Researcher: The target is a fimbrial biogenesis chaperone from Salmonella enterica.

Target sequence: MDVADKVSWSVSGKTITATNPTPFYMNTSQASFNGKKLKMDKSYIPPFSDEKYPLPGNEIKGTVTWSVIGDYGETREKTFSVK

Starting antibody Fv: VH: QVQLVQSGAEVKKPGASVKLSCKASGYTFTDYLIHWVRQAPGQSLEWLGWINPGAGGAQYSQKFQDRVTITRDTSARTSYMELSSLRSGDTAVYFCARADYKRRKPILDYWGKGTLVTVSS VL: DIQMTQSPDSLAVSLGERATINCKSSQSLYLPGKKNALLAWYQQKPGQPPKVLIYWTSKRASGVPDRFSASGSGTDFTLTISSLQAADVAVYYCHQQLSVPETFGQGTKVEIK

Modeller: Every structure and outcome here comes from computational prediction, and none has been measured in an experiment.

Researcher: Numbering sequentially along the heavy chain (HC) and light chain (LC), what happens with histidine in place of HC Ala55? This CDR-H2 alanine packs against the target's Thr17 and makes a backbone hydrogen bond to its Ser10.

Modeller: The variant is predicted to bind far worse, and no reliable binding pose emerges. The alanine lies against the target's strands, where there is probably too little room for an imidazole ring. The starting design remains the working design.

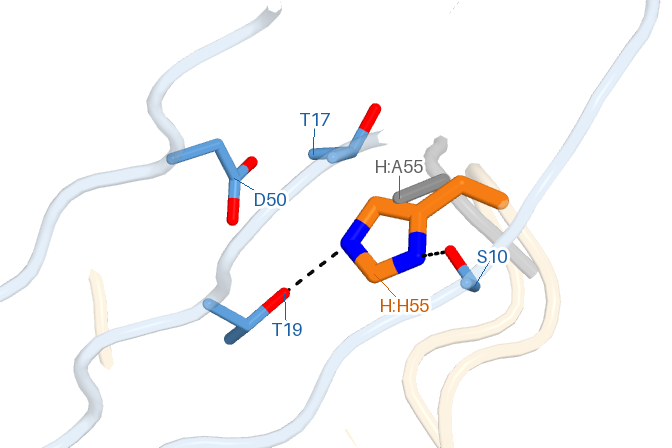
Histidine in place of HC Ala55 near the target's Ser10, Thr17, Thr19 and Asp50, with the old side chain gray, the new one orange and target residues blue. The close-ups each come from a single predicted structure, whose polar contacts are dashed; the text follows the consensus of the predictions, so the two can differ.

Researcher: How about asparagine in place of LC Leu98, in CDR-L3? The leucine rests against the target's Met1 and Val3.

Modeller: That is predicted to impair binding, so leucine stays. Asparagine still reaches Met1 but not Val3, and the target's Lys6 loses both its backbone hydrogen bond with LC Ser99 and its salt bridge with LC Glu102. A polar amide may suit this hydrophobic spot poorly and unsettle the surrounding loop.

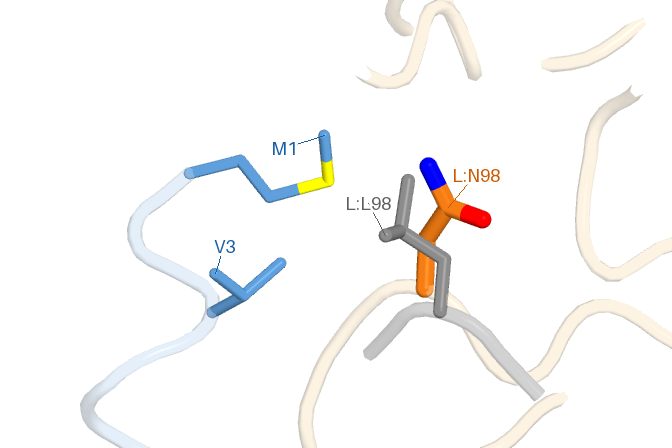
Asparagine in place of LC Leu98, with the target's Met1 and Val3.

Researcher: LC Leu38, in CDR-L1, packs against the target's Pro23. What does phenylalanine do in its place?

Modeller: The modelled interface deteriorates sharply, leaving no trustworthy pose, and the replacement is dropped. Aromatic rings often pair well with proline, but this one may be too large or rigid for the space that leucine fills.

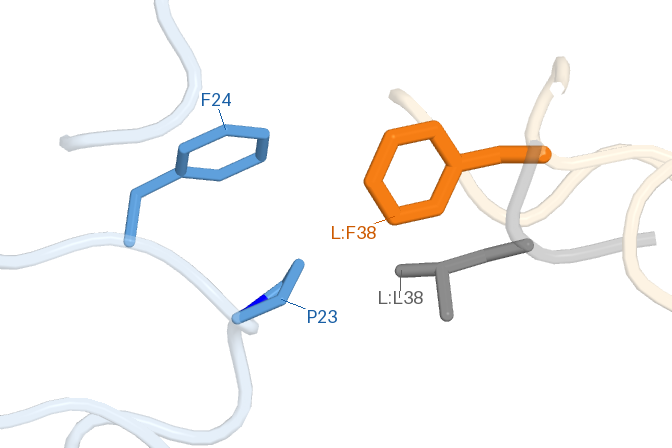
Phenylalanine in place of LC Leu38, with the target's Pro23 and Phe24.

Researcher: And threonine in place of HC Asn52? That CDR-H2 asparagine hydrogen-bonds to the target's Thr19 and Asp50, and also packs against Thr19.

Modeller: It is predicted to diminish binding greatly, and the antibody cannot be placed on the target with confidence. An asparagine amide can donate and accept hydrogen bonds, while threonine's shorter, branched side chain probably cannot reach both partners. Asparagine is kept.

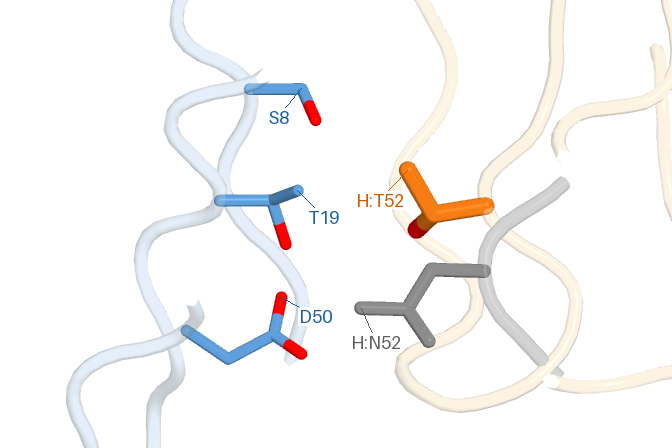
Threonine in place of HC Asn52, with the target's Ser8, Thr19 and Asp50.

Researcher: What about proline in place of LC Leu98, the residue touching the target's Met1 and Val3?

Modeller: This variant is predicted to bind better and becomes the working design. Like asparagine, proline touches Met1 and gives up Val3, so losing Val3 alone is unlikely to explain asparagine's result. Proline is nonpolar and restricts the backbone, which may hold CDR-L3 in a shape that preserves its bonds to the target's Lys6.

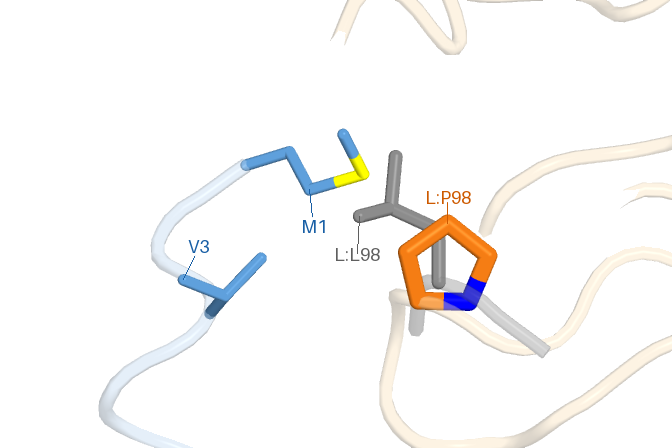
Proline in place of LC Leu98, with the target's Met1 and Val3.

Researcher: HC Ile107, in CDR-H3, has no consistent contact with the target. How does glycine fare in its place?

Modeller: The modelled interface improves, and the glycine is carried forward. It makes no consistent contact either, so the contacts do not explain the gain. Possibly a freer backbone helps the adjacent HC Pro106 settle against the target's Phe48.

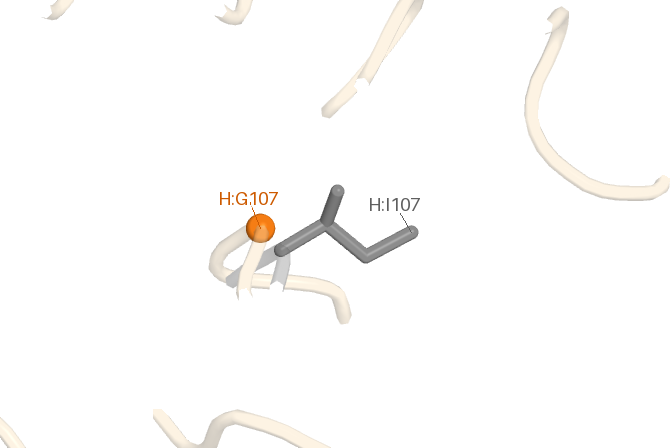
Glycine in place of HC Ile107, with no target residue near enough to show.

Researcher: Take leucine in place of HC Ala99, at the base of CDR-H3. The alanine makes no lasting contact with the target.

Modeller: The variant underperforms in silico, so alanine remains. Leucine does not engage the target either, and any effect is presumably indirect. Extra bulk at the base could shift the loop that presents HC Tyr101 and HC Lys102 to the target's Asp50.

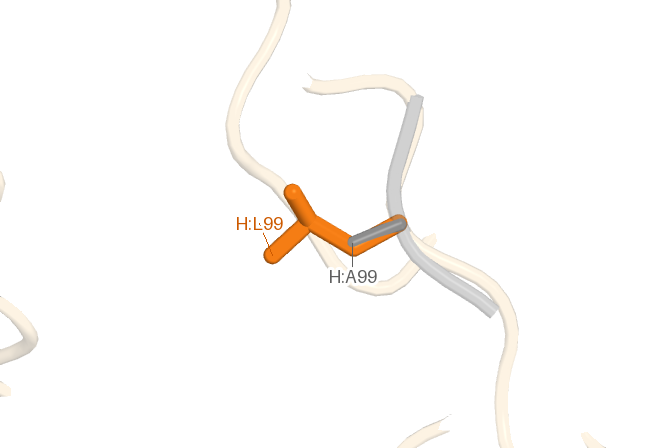
Leucine in place of HC Ala99, with no target residue within drawing range.

Researcher: HC Gly57, in CDR-H2, forms a backbone hydrogen bond with the target's Ser10. What follows from glutamate in place of that glycine?

Modeller: It is predicted to impair binding severely, with no dependable pose, and is set aside. The loop runs close to the target's strand here, and a long, charged side chain probably has nowhere to go.

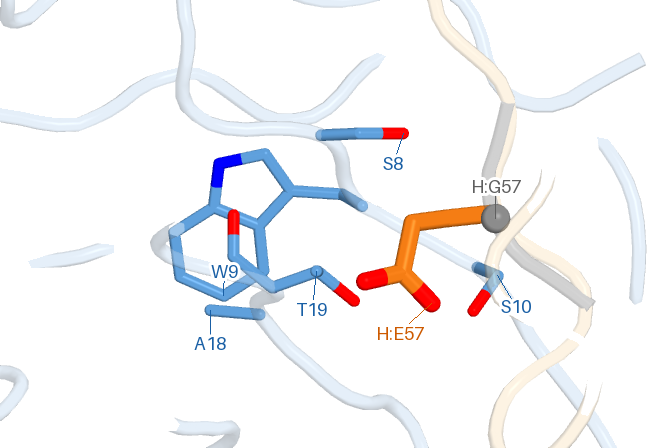
Glutamate in place of HC Gly57, overlaid on the earlier design's pose, with the target's Ser8, Trp9, Ser10, Ala18 and Thr19.

Researcher: And serine in place of HC Gly57, with that same bond to Ser10 at stake?

Modeller: Serine is predicted to bind worse than glycine, though the loss is smaller than with glutamate. It keeps the backbone bond, packs against the target's Ser8, Trp9 and Ser10, and adds a hydrogen bond to Thr19. The added contacts bring no net benefit. Both results suggest that the site needs either glycine's close approach or a backbone conformation that other residues adopt less easily, and glycine stays.

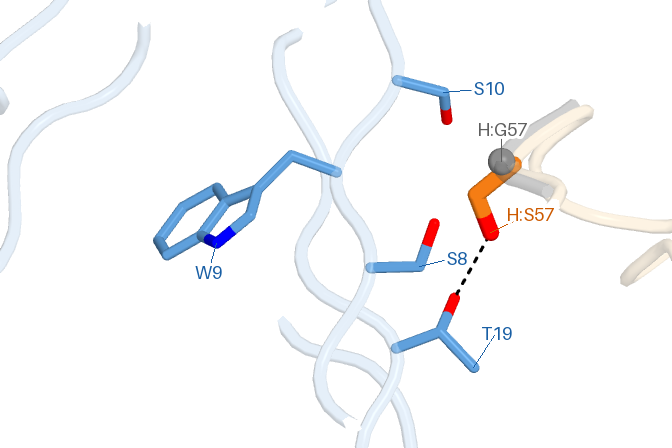
Serine in place of HC Gly57, with the target's Ser8, Trp9, Ser10 and Thr19.

Researcher: The working design now carries LC Pro98 and HC Gly107. On this background, what comes of phenylalanine in place of LC Leu38, which packs against the target's Pro23?

Modeller: It underperforms in silico again, though less drastically, and leucine is retained. This time there is a pose, with the ring lying against Pro23, but it gains no new partner. The size of the penalty depends on the background, while leucine appears the better fit in both.

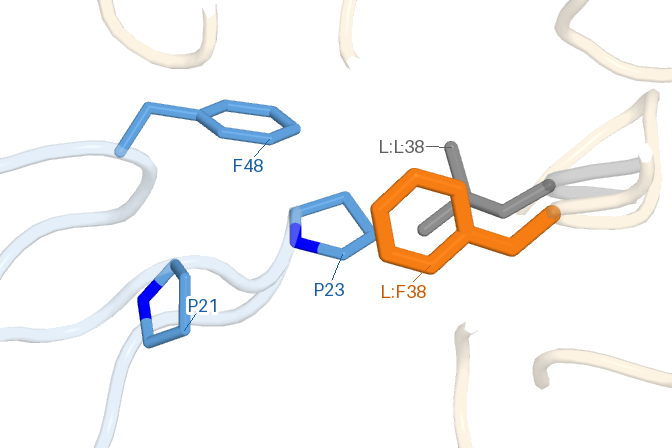
Phenylalanine in place of LC Leu38, with the target's Pro21, Pro23 and Phe48.

Researcher: LC Pro32, in CDR-L1, only grazes the target's Phe24. What about leucine in its place?

Modeller: Predicted binding is essentially unchanged, and the working design keeps proline. Leucine reaches the target's Asp71 and Tyr72. That packing may be too peripheral to matter, or it may just offset the loss of proline's rigidity.

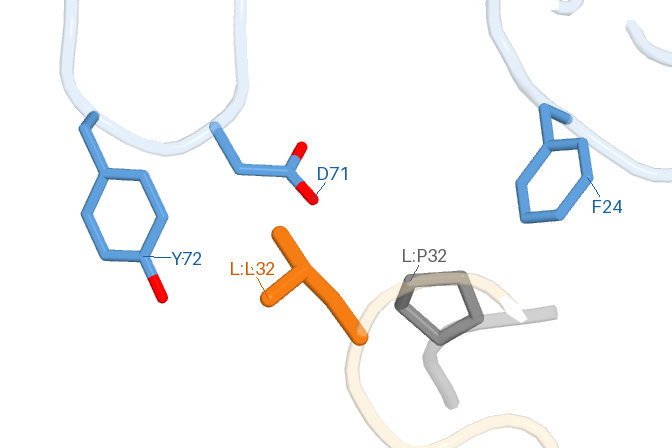
Leucine in place of LC Pro32, with the target's Phe24, Asp71 and Tyr72.

Researcher: What does glutamine do in place of HC Ala55, where alanine touches the target's Thr17 and bonds through the backbone to Ser10?

Modeller: The modelled interface deteriorates greatly, so alanine stays. Glutamine preserves both interactions and even adds a hydrogen bond to Thr17, so the contacts do not account for the drop. Taken with histidine, the result suggests that larger polar side chains are costly here, perhaps through crowding or the burial of polar atoms.

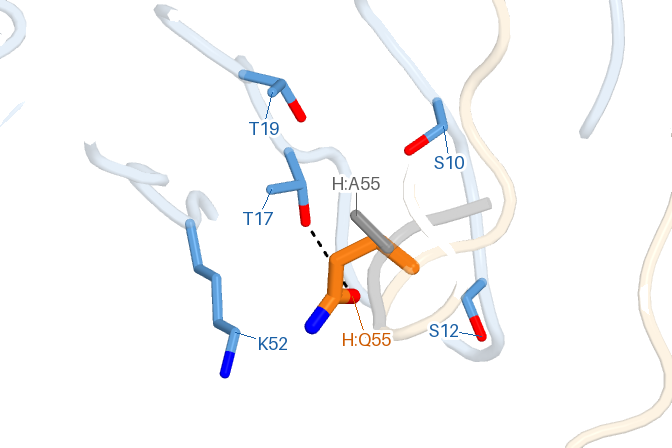
Glutamine in place of HC Ala55, with the target's Ser10, Ser12, Thr17, Thr19 and Lys52.

Researcher: Consider glycine in place of HC Arg103, a CDR-H3 residue with no regular target contact.

Modeller: That replacement is predicted to boost binding and joins the working design. Glycine itself stays clear of the target, while on the other chain LC Val100 gains packing against the target's Asp5. Removing a charge from a run of basic residues, or loosening the turn, might let the antibody seat better, though the link is uncertain.

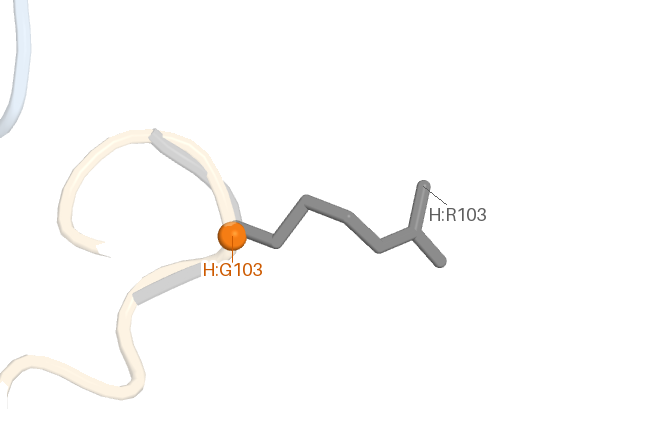
Glycine in place of HC Arg103, with no target residue close enough to appear.

Researcher: And aspartate in place of LC Asn36? This CDR-L1 asparagine has no persistent contact with the target.

Modeller: The variant performs about the same in silico and is not adopted. Aspartate has a similar shape and also finds no steady partner on the target, so its charge probably has little to act on.

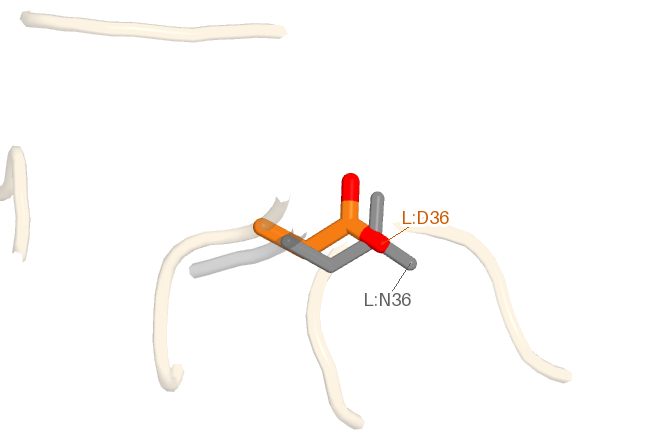
Aspartate in place of LC Asn36, with no target residue near enough to draw.

Researcher: LC Pro101, in CDR-L3, does not consistently touch the target. How does serine do in its place?

Modeller: It is predicted to improve binding and is carried forward. Serine makes no steady contact itself, but HC Gln59 gains a hydrogen bond to the backbone of the target's Val7, while LC Ser99 loses its packing against Met1. Releasing the proline's constraint may allow a small readjustment around the target's N-terminal segment.

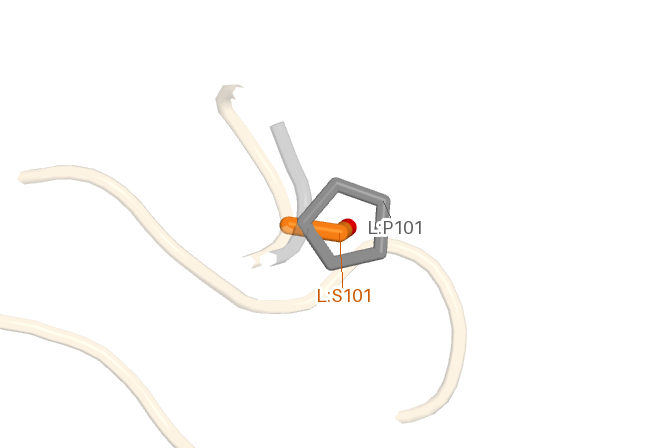
Serine in place of LC Pro101, with no target residue lying close enough to show.

Researcher: Which design comes out best overall?

Modeller: The one combining LC Pro98, LC Ser101, HC Gly103 and HC Gly107. It is predicted to bind far better than the starting design, and its interface is modelled with confidence.

Final sequence: VH: QVQLVQSGAEVKKPGASVKLSCKASGYTFTDYLIHWVRQAPGQSLEWLGWINPGAGGAQYSQKFQDRVTITRDTSARTSYMELSSLRSGDTAVYFCARADYKGRKPGLDYWGKGTLVTVSS VL: DIQMTQSPDSLAVSLGERATINCKSSQSLYLPGKKNALLAWYQQKPGQPPKVLIYWTSKRASGVPDRFSASGSGTDFTLTISSLQAADVAVYYCHQQPSVSETFGQGTKVEIK

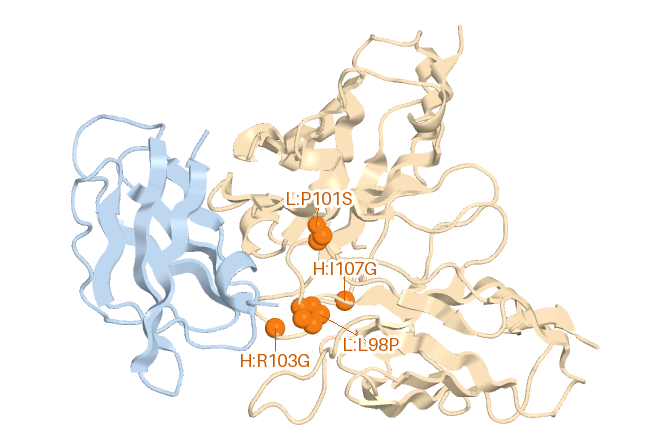
The final complex, with the target pale blue, the binder pale orange and side chains that differ from the start as orange spheres.

Researcher: So what does this target want from a binder?

Modeller: The predictions favor a close CDR-H2 fit against the target's Ser8, Ser10, Thr17 and Thr19, with a small alanine at HC 55, glycine at HC 57 and the HC Asn52 amide bridging Thr19 and Asp50. The hydrophobic patch of target residues Pro21, Pro23, Phe24 and Phe48 takes aromatic and aliphatic partners, including HC Trp50, HC Tyr101, HC Pro106, LC Leu31, LC Leu38 and LC Trp56. Opposite charges pair HC Lys102 with the target's Asp50 and LC Glu102 with its Lys6, while HC Gln59 bonds to the target's backbone. Of these, only HC 52, 55 and 57 and LC 38 are tested by replacement.

The predicted gains come from loop residues that probably tune shape: proline at LC 98 beside the target's Met1, and serine at LC 101 and glycines at HC 103 and 107, which make no steady contact. The predictions argue against larger side chains at HC 55, 57 and 99 or LC 38, threonine at HC 52 and asparagine at LC 98, and against assuming that an extra contact makes a better design.